A nanobody against ribosomal protein bL17

How does a binder grip a surface that is both charged and greasy? On this site, lysines and an arginine lie among aromatic and aliphatic side chains, so a partner must cover nonpolar surface while leaving polar groups either paired or in water. Our target is large ribosomal subunit protein bL17 from Flavobacteriales incertae sedis, possibly just one domain of it.

The target sequence: MRHKKKINHLGRKVGHRKNLIANMACSLITNKSNSINTTLSKAKELRKFIEPLFTISKNNNTHSHRILFSYLKSKFAIYHLFKNITPKIIERYGGYTRIIKIGSRLGDGAKTAIIELVV

The starting nanobody: EVQLVESGGGLVQPGGSLRLSCTTSTSSLDDYAFGWYRQAPGKQRELVASIIGGDYTDYADSMKGRFTISRDNARNTVFLEMNNLTTEDTAVYYCNAINISSPGYPPEYWGQGTQVTVSS

Every structure and change in binding here comes from a computer model, not from measurement. Residues are numbered sequentially along each chain, without an antibody numbering scheme.

At the outset, the nanobody's CDR2 sits against target Lys48, Phe49, Pro52 and Tyr71. Its CDR3 runs from target Ile56 toward Tyr93, and its framework covers target His63. Substitutions are always in the nanobody, and we compare each mutant with the template, the best design so far.

Mutant 1 is I52K/P103I. Ile52 in CDR2 rests on target Pro52 and Tyr71, and Pro103 in CDR3 on target Tyr93. Think of this pair as a large predicted downgrade to binding. No reliable docked structure emerges. A lysine charge on a nonpolar patch is a plausible cause, though losing the proline's rigidity could also matter.

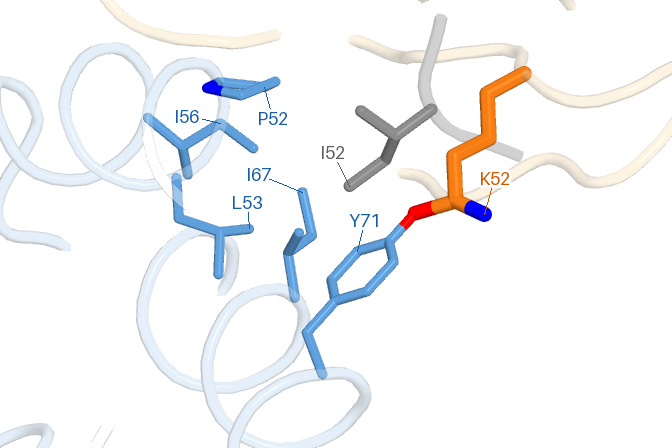
I52K beside target Pro52, Ile56 and Tyr71, with the old side chain gray, the new one orange and target residues blue. Only one of the repeated predictions is pictured each time, with dashes for its possible hydrogen bonds; the text goes by what most predictions agree on, which may be fewer bonds.

Mutant 2 is T57M/Y105W. Thr57 in CDR2 makes a backbone hydrogen bond to target Lys18, while Tyr105 in CDR3 lies against target Lys58 and Ile90. In this variant, predicted recognition of the target is far poorer. The model cannot place it with confidence. Both side chains grow, so crowding is possible at either position.

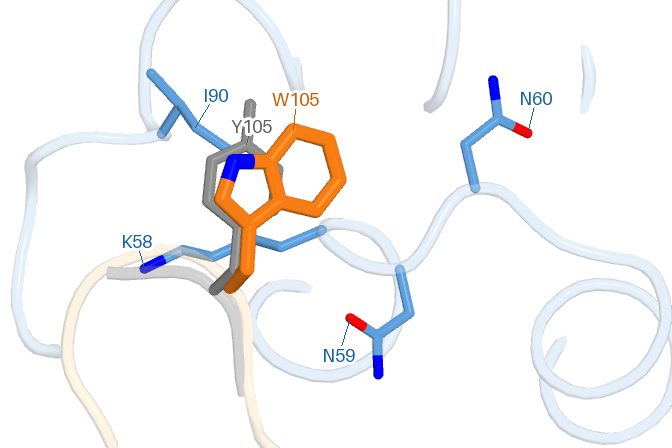
Y105W with target Lys58, Asn59 and Ile90.

Mutant 3 is Y56A. Tyr56 in CDR2 leans on target Lys48 and Phe49 and makes a backbone hydrogen bond to target Tyr71. Owing to Y56A, the modelled complex weakens sharply. It has no dependable pose. This substitution comes alone, so the side chain matters: a methyl group probably cannot cover the phenyl ring and lysine stem.

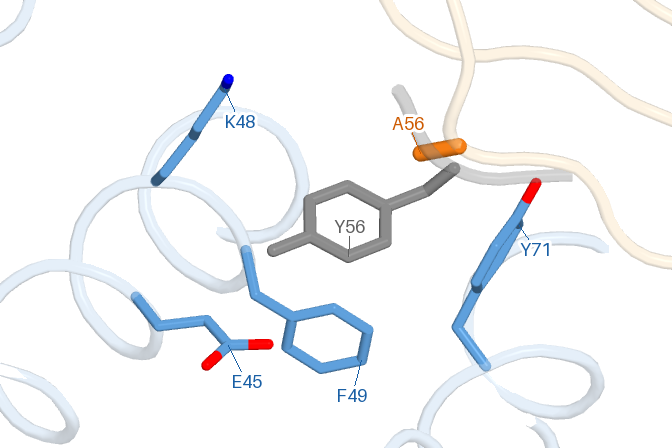
Y56A laid onto the template's pose, with target Lys48, Phe49 and Tyr71.

Mutant 4 is D58E/I98L. Asp58 in CDR2 forms salt bridges with target Lys18 and Lys73 and touches target Ser70 and Tyr71. Ile98 in CDR3 meets target Ile56. For this pair, predicted binding is much lower. The binding mode becomes uncertain. Charge and hydrophobicity are conserved, which suggests a problem of length or branching.

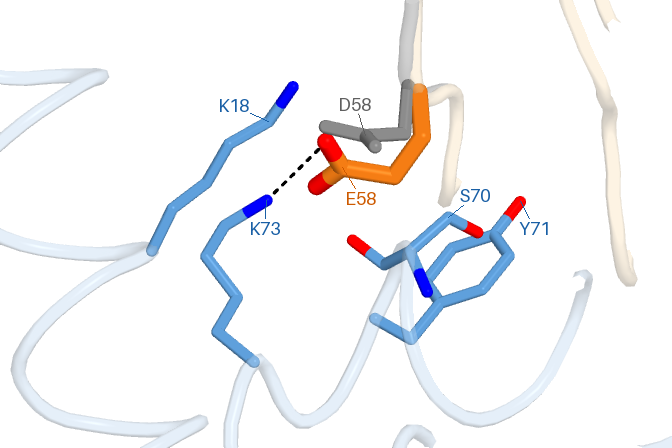
D58E with target Lys18, Ser70, Tyr71 and Lys73.

Mutant 5 is D58T/G104K. We again replace the salt-bridging Asp58, along with Gly104 in CDR3, which makes a backbone hydrogen bond to target Lys58. Think of this as a predicted upgrade, and our new template. Thr58 gives up the salt bridges but hydrogen-bonds to the backbone of target Ser70, still touching it and Tyr71. Lys104 pairs with target Glu91 and lies along Tyr93, while nanobody Pro103 takes over the bond to Lys58. Either substitution could be responsible. Exposed salt bridges compete with water, so the old ones may be worth less than they look.

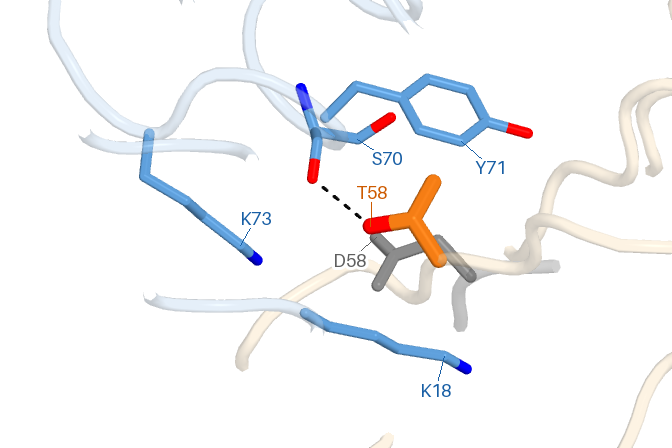
D58T with target Lys18, Ser70, Tyr71 and Lys73.

Mutant 6 is I98L/I100F, both in CDR3. Ile98 now contacts target Ile56 and His63, and Ile100 contacts target Pro52 and Ile56. In this variant, computed recognition is far poorer. No convincing complex forms in the model. The phenyl ring may be too bulky, but I98L also appears in mutant 4 and remains a suspect.

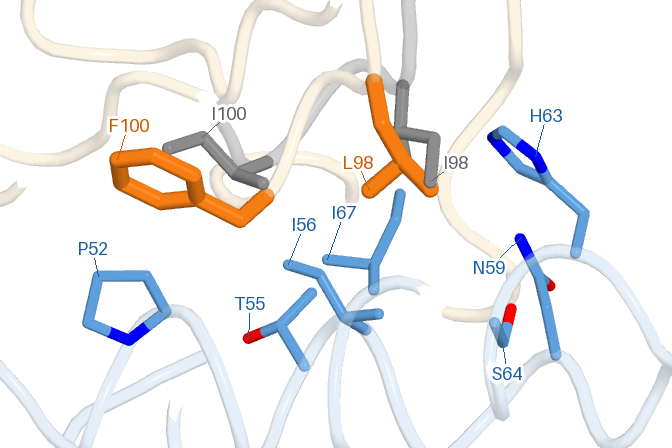
I98L/I100F with target Pro52, Ile56, His63 and Ile67.

Mutant 7 is Y56I/P103N. Tyr56 still covers target Lys48 and Phe49, while Pro103 bonds to target Lys58 and touches Tyr93. Owing to this pair, the predicted complex strengthens, and we carry both forward. Ile56 keeps the tyrosine's contacts and adds packing against target Tyr71, whereas Asn103 only grazes its neighbours. Elsewhere, nanobody Glu108 gains contact with target His63, and nanobody Pro106 leaves target Lys58. A compact hydrophobe may fit position 56 more snugly, although neither substitution is tested alone.

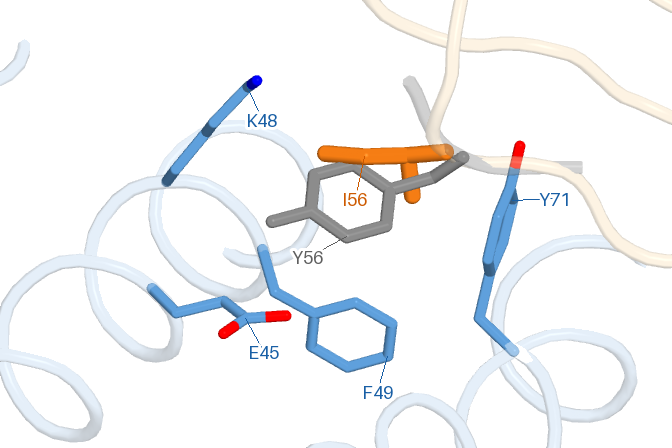
Y56I with target Lys48, Phe49 and Tyr71.

Mutant 8 is I100M. Ile100 sits on target Pro52 and Ile56. For I100M, predicted binding is much lower. Met100 keeps both contacts and even reaches target Thr55, but nanobody Ile98 loses touch with target Ile56. Perhaps the stiff, branched isoleucine organizes this patch in a way flexible methionine cannot.

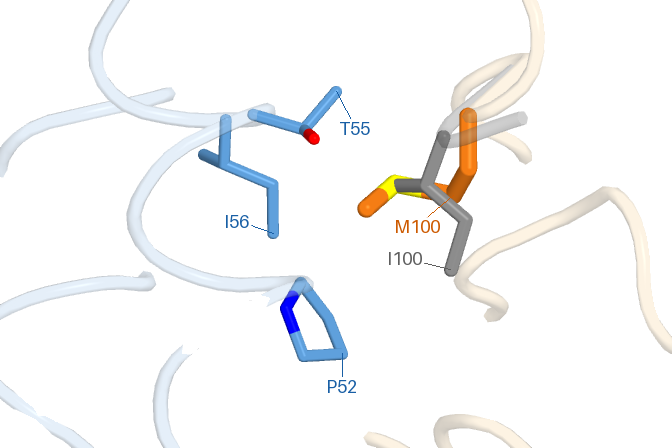
I100M with target Pro52, Thr55 and Ile56.

Mutant 9 is I52L/I56T. Ile52 meets target Pro52 and Tyr71, and nanobody Ile56 spans target Lys48, Phe49 and Tyr71. Think of these as a predicted downgrade. Leu52 keeps the same partners, while Thr56 loses Lys48 and the backbone hydrogen bond to Tyr71. The smaller, more polar threonine is the likelier cause, as the earlier alanine would suggest, but leucine may contribute.

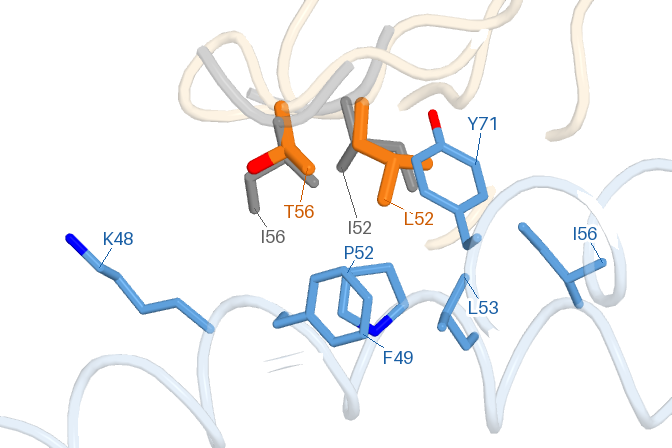
I52L/I56T with target Lys48, Phe49, Pro52 and Tyr71.

Mutant 10 is E108S. Glu108 in CDR3 hydrogen-bonds to target Asn59 and Asn61 and rests against His63. In the E108S variant, predicted recognition is better, so it becomes the template. Ser108 drops those bonds and merely brushes His63, while nanobody Ile98 gains contact with target Ile67. The glutamate may cost more in desolvation than its bonds repay, or its removal may let the loop settle.

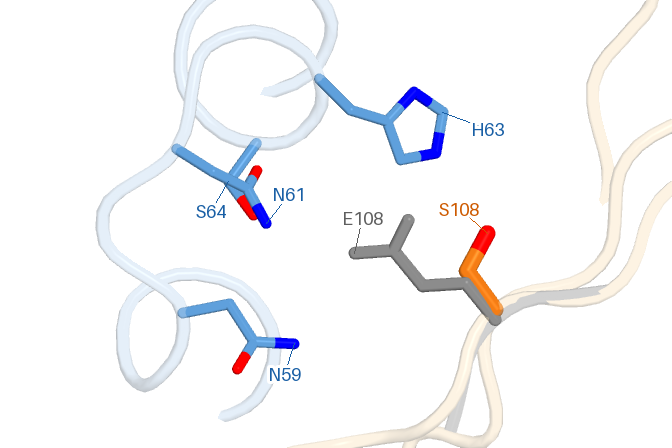
E108S with target Asn59, Asn61 and His63.

Mutant 11 is Y105P/P106S, in CDR3. Tyr105 by now only skims target Lys58 and Asn59. Pro106 packs against target Thr55 and Asn59, with a backbone hydrogen bond to the latter. Owing to this pair, the modelled complex weakens. Pro105 remains peripheral, and Ser106 keeps the bond but loses the packing. Nanobody Lys104 also parts from target Glu91, so moving the proline probably reshapes the loop.

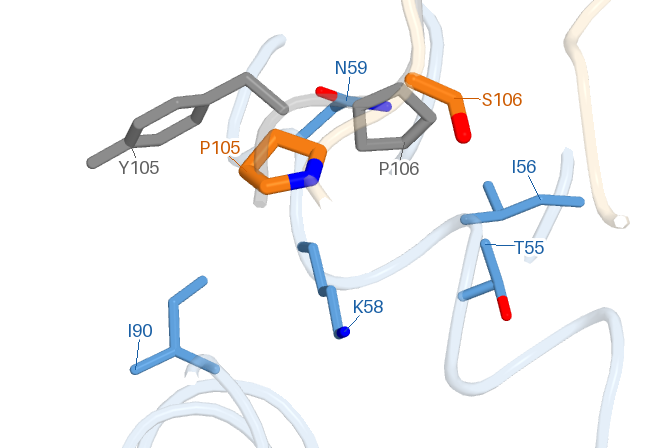
Y105P/P106S with target Thr55, Lys58 and Asn59.

Mutant 12 is I56F/I98E. Nanobody Ile56 covers target Lys48, Phe49 and Tyr71, and Ile98 lies against target His63 and Ile67. For this pair, predicted binding is far lower. We get no trustworthy pose. Since position 56 has already accommodated a tyrosine ring, suspicion falls mainly on placing a carboxylate against Ile67.

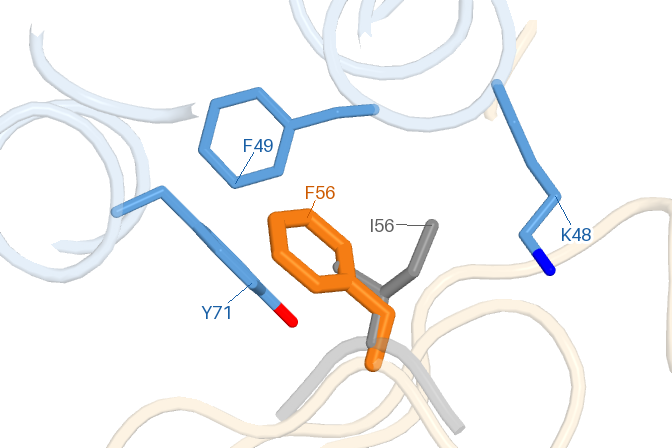
I56F laid onto the template's pose, with target Lys48, Phe49 and Tyr71.

Mutant 13 is I56S/I100P. These replace the CDR2 isoleucine over target Phe49 and the CDR3 isoleucine over target Pro52 and Ile56. Think of this as a large predicted downgrade. The model finds no clear placement. Serine offers little nonpolar surface, and proline constrains the backbone, so either could undo the fit.

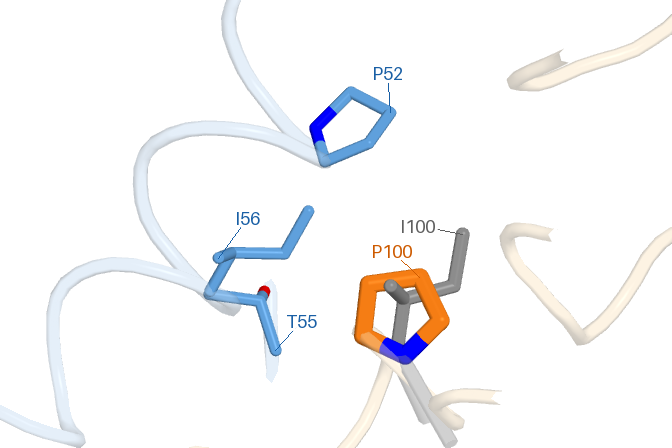
I100P laid onto the template's pose, with target Pro52, Thr55 and Ile56.

Mutant 14 is T57W/Y59R, in CDR2. Thr57 makes its backbone bond to target Lys18, and Tyr59 lightly touches target Ser70 and Lys73. In this variant, predicted recognition is far poorer. Its orientation on the target is unresolved. Tryptophan may be too large, echoing the methionine in mutant 2, or arginine may be repelled by the nearby lysines.

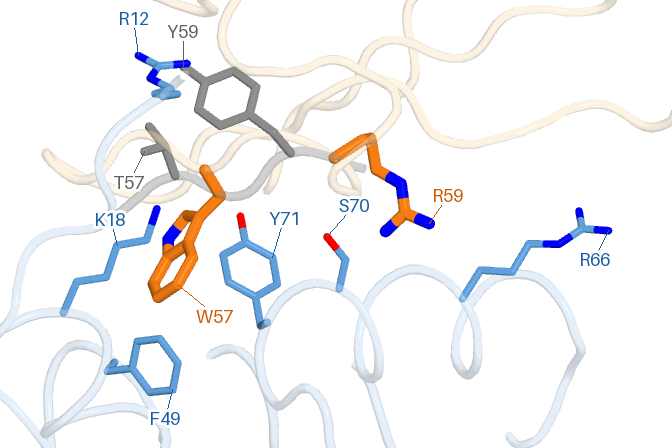
T57W/Y59R laid onto the template's pose, with target Lys18, Ser70 and Tyr71.

Mutant 15 is S108D. Ser108 makes only glancing contact with target His63. Owing to S108D, the predicted complex weakens. Asp108 touches His63 just as lightly, so contacts do not explain the loss. Still, both acids fare worse than serine here, which suggests that negative charge is unwelcome.

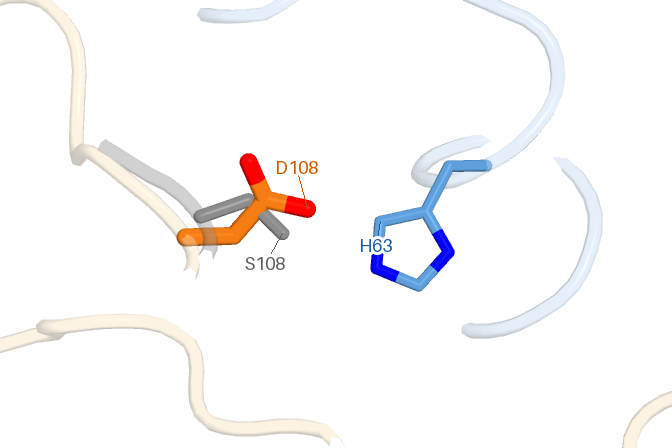
S108D with target His63.

Mutant 16 is K104R/P106S. Lys104 forms the salt bridge to target Glu91, and Pro106 sits against target Thr55 and Asn59. For this pair, predicted binding is much lower. Arg104 finds no lasting partner, Ser106 retains only the backbone bond, and nanobody Ile98 slips off target Ile67. Both mutants carrying P106S lose the Glu91 bridge, so the proline may position the loop, and we cannot blame arginine alone.

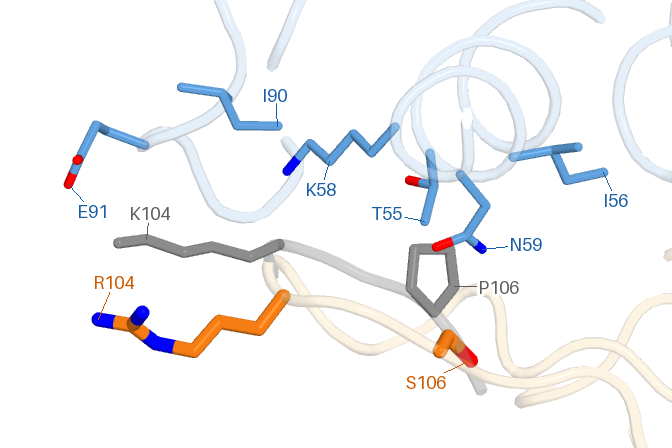
K104R/P106S with target Thr55, Asn59 and Glu91.

The best design overall is mutant 10, carrying Y56I/D58T/P103N/G104K/E108S. Its predicted binding is far better than that of the starting nanobody, and its modelled interface is moderately confident.

The final sequence: EVQLVESGGGLVQPGGSLRLSCTTSTSSLDDYAFGWYRQAPGKQRELVASIIGGDITTYADSMKGRFTISRDNARNTVFLEMNNLTTEDTAVYYCNAINISSNKYPPSYWGQGTQVTVSS

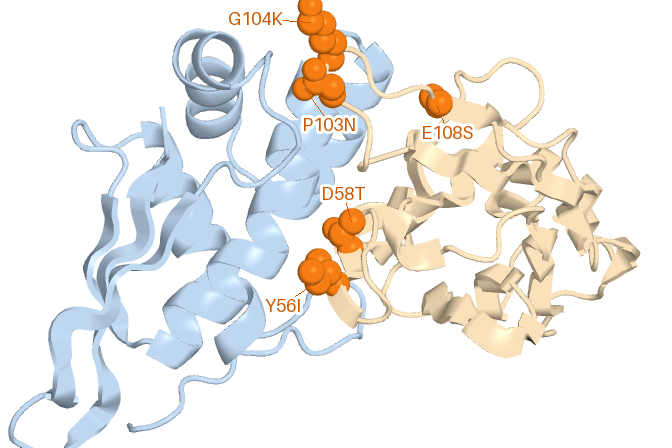
The final complex, with the target pale blue, the nanobody pale orange and side chains that differ from the start as orange spheres.

So what does this target want? The predictions favor branched hydrophobes over its helices: nanobody Ile52 on target Pro52 and Tyr71, Ile56 on Lys48, Phe49 and Tyr71, Ile98 on His63 and Ile67, and Ile100 on Pro52 and the target's own Ile56. The evidence is most direct at positions 56 and 100, where single substitutions are costly. Nanobody Ser50 also hydrogen-bonds to target Tyr71, and framework Tyr37 and Trp110 cover target His63, though none of these three is varied.

Around that core, the favored design has small polar threonines at 57 and 58, bonding to target Lys18 and Ser70. It has a lysine at 104 for target Glu91, a proline at 106 against target Thr55 and Asn59, and a small neutral residue at 108.

The predictions argue against shrinking position 56, putting methionine at 100 or placing an acid at 108. More tentatively, because the substitutions come in pairs, they disfavor charge at 52 or 98, leucine at 98, bulk at 57 and loss of Pro106. Extra polar contacts are no guarantee here, and a close nonpolar fit appears to be the safer guide.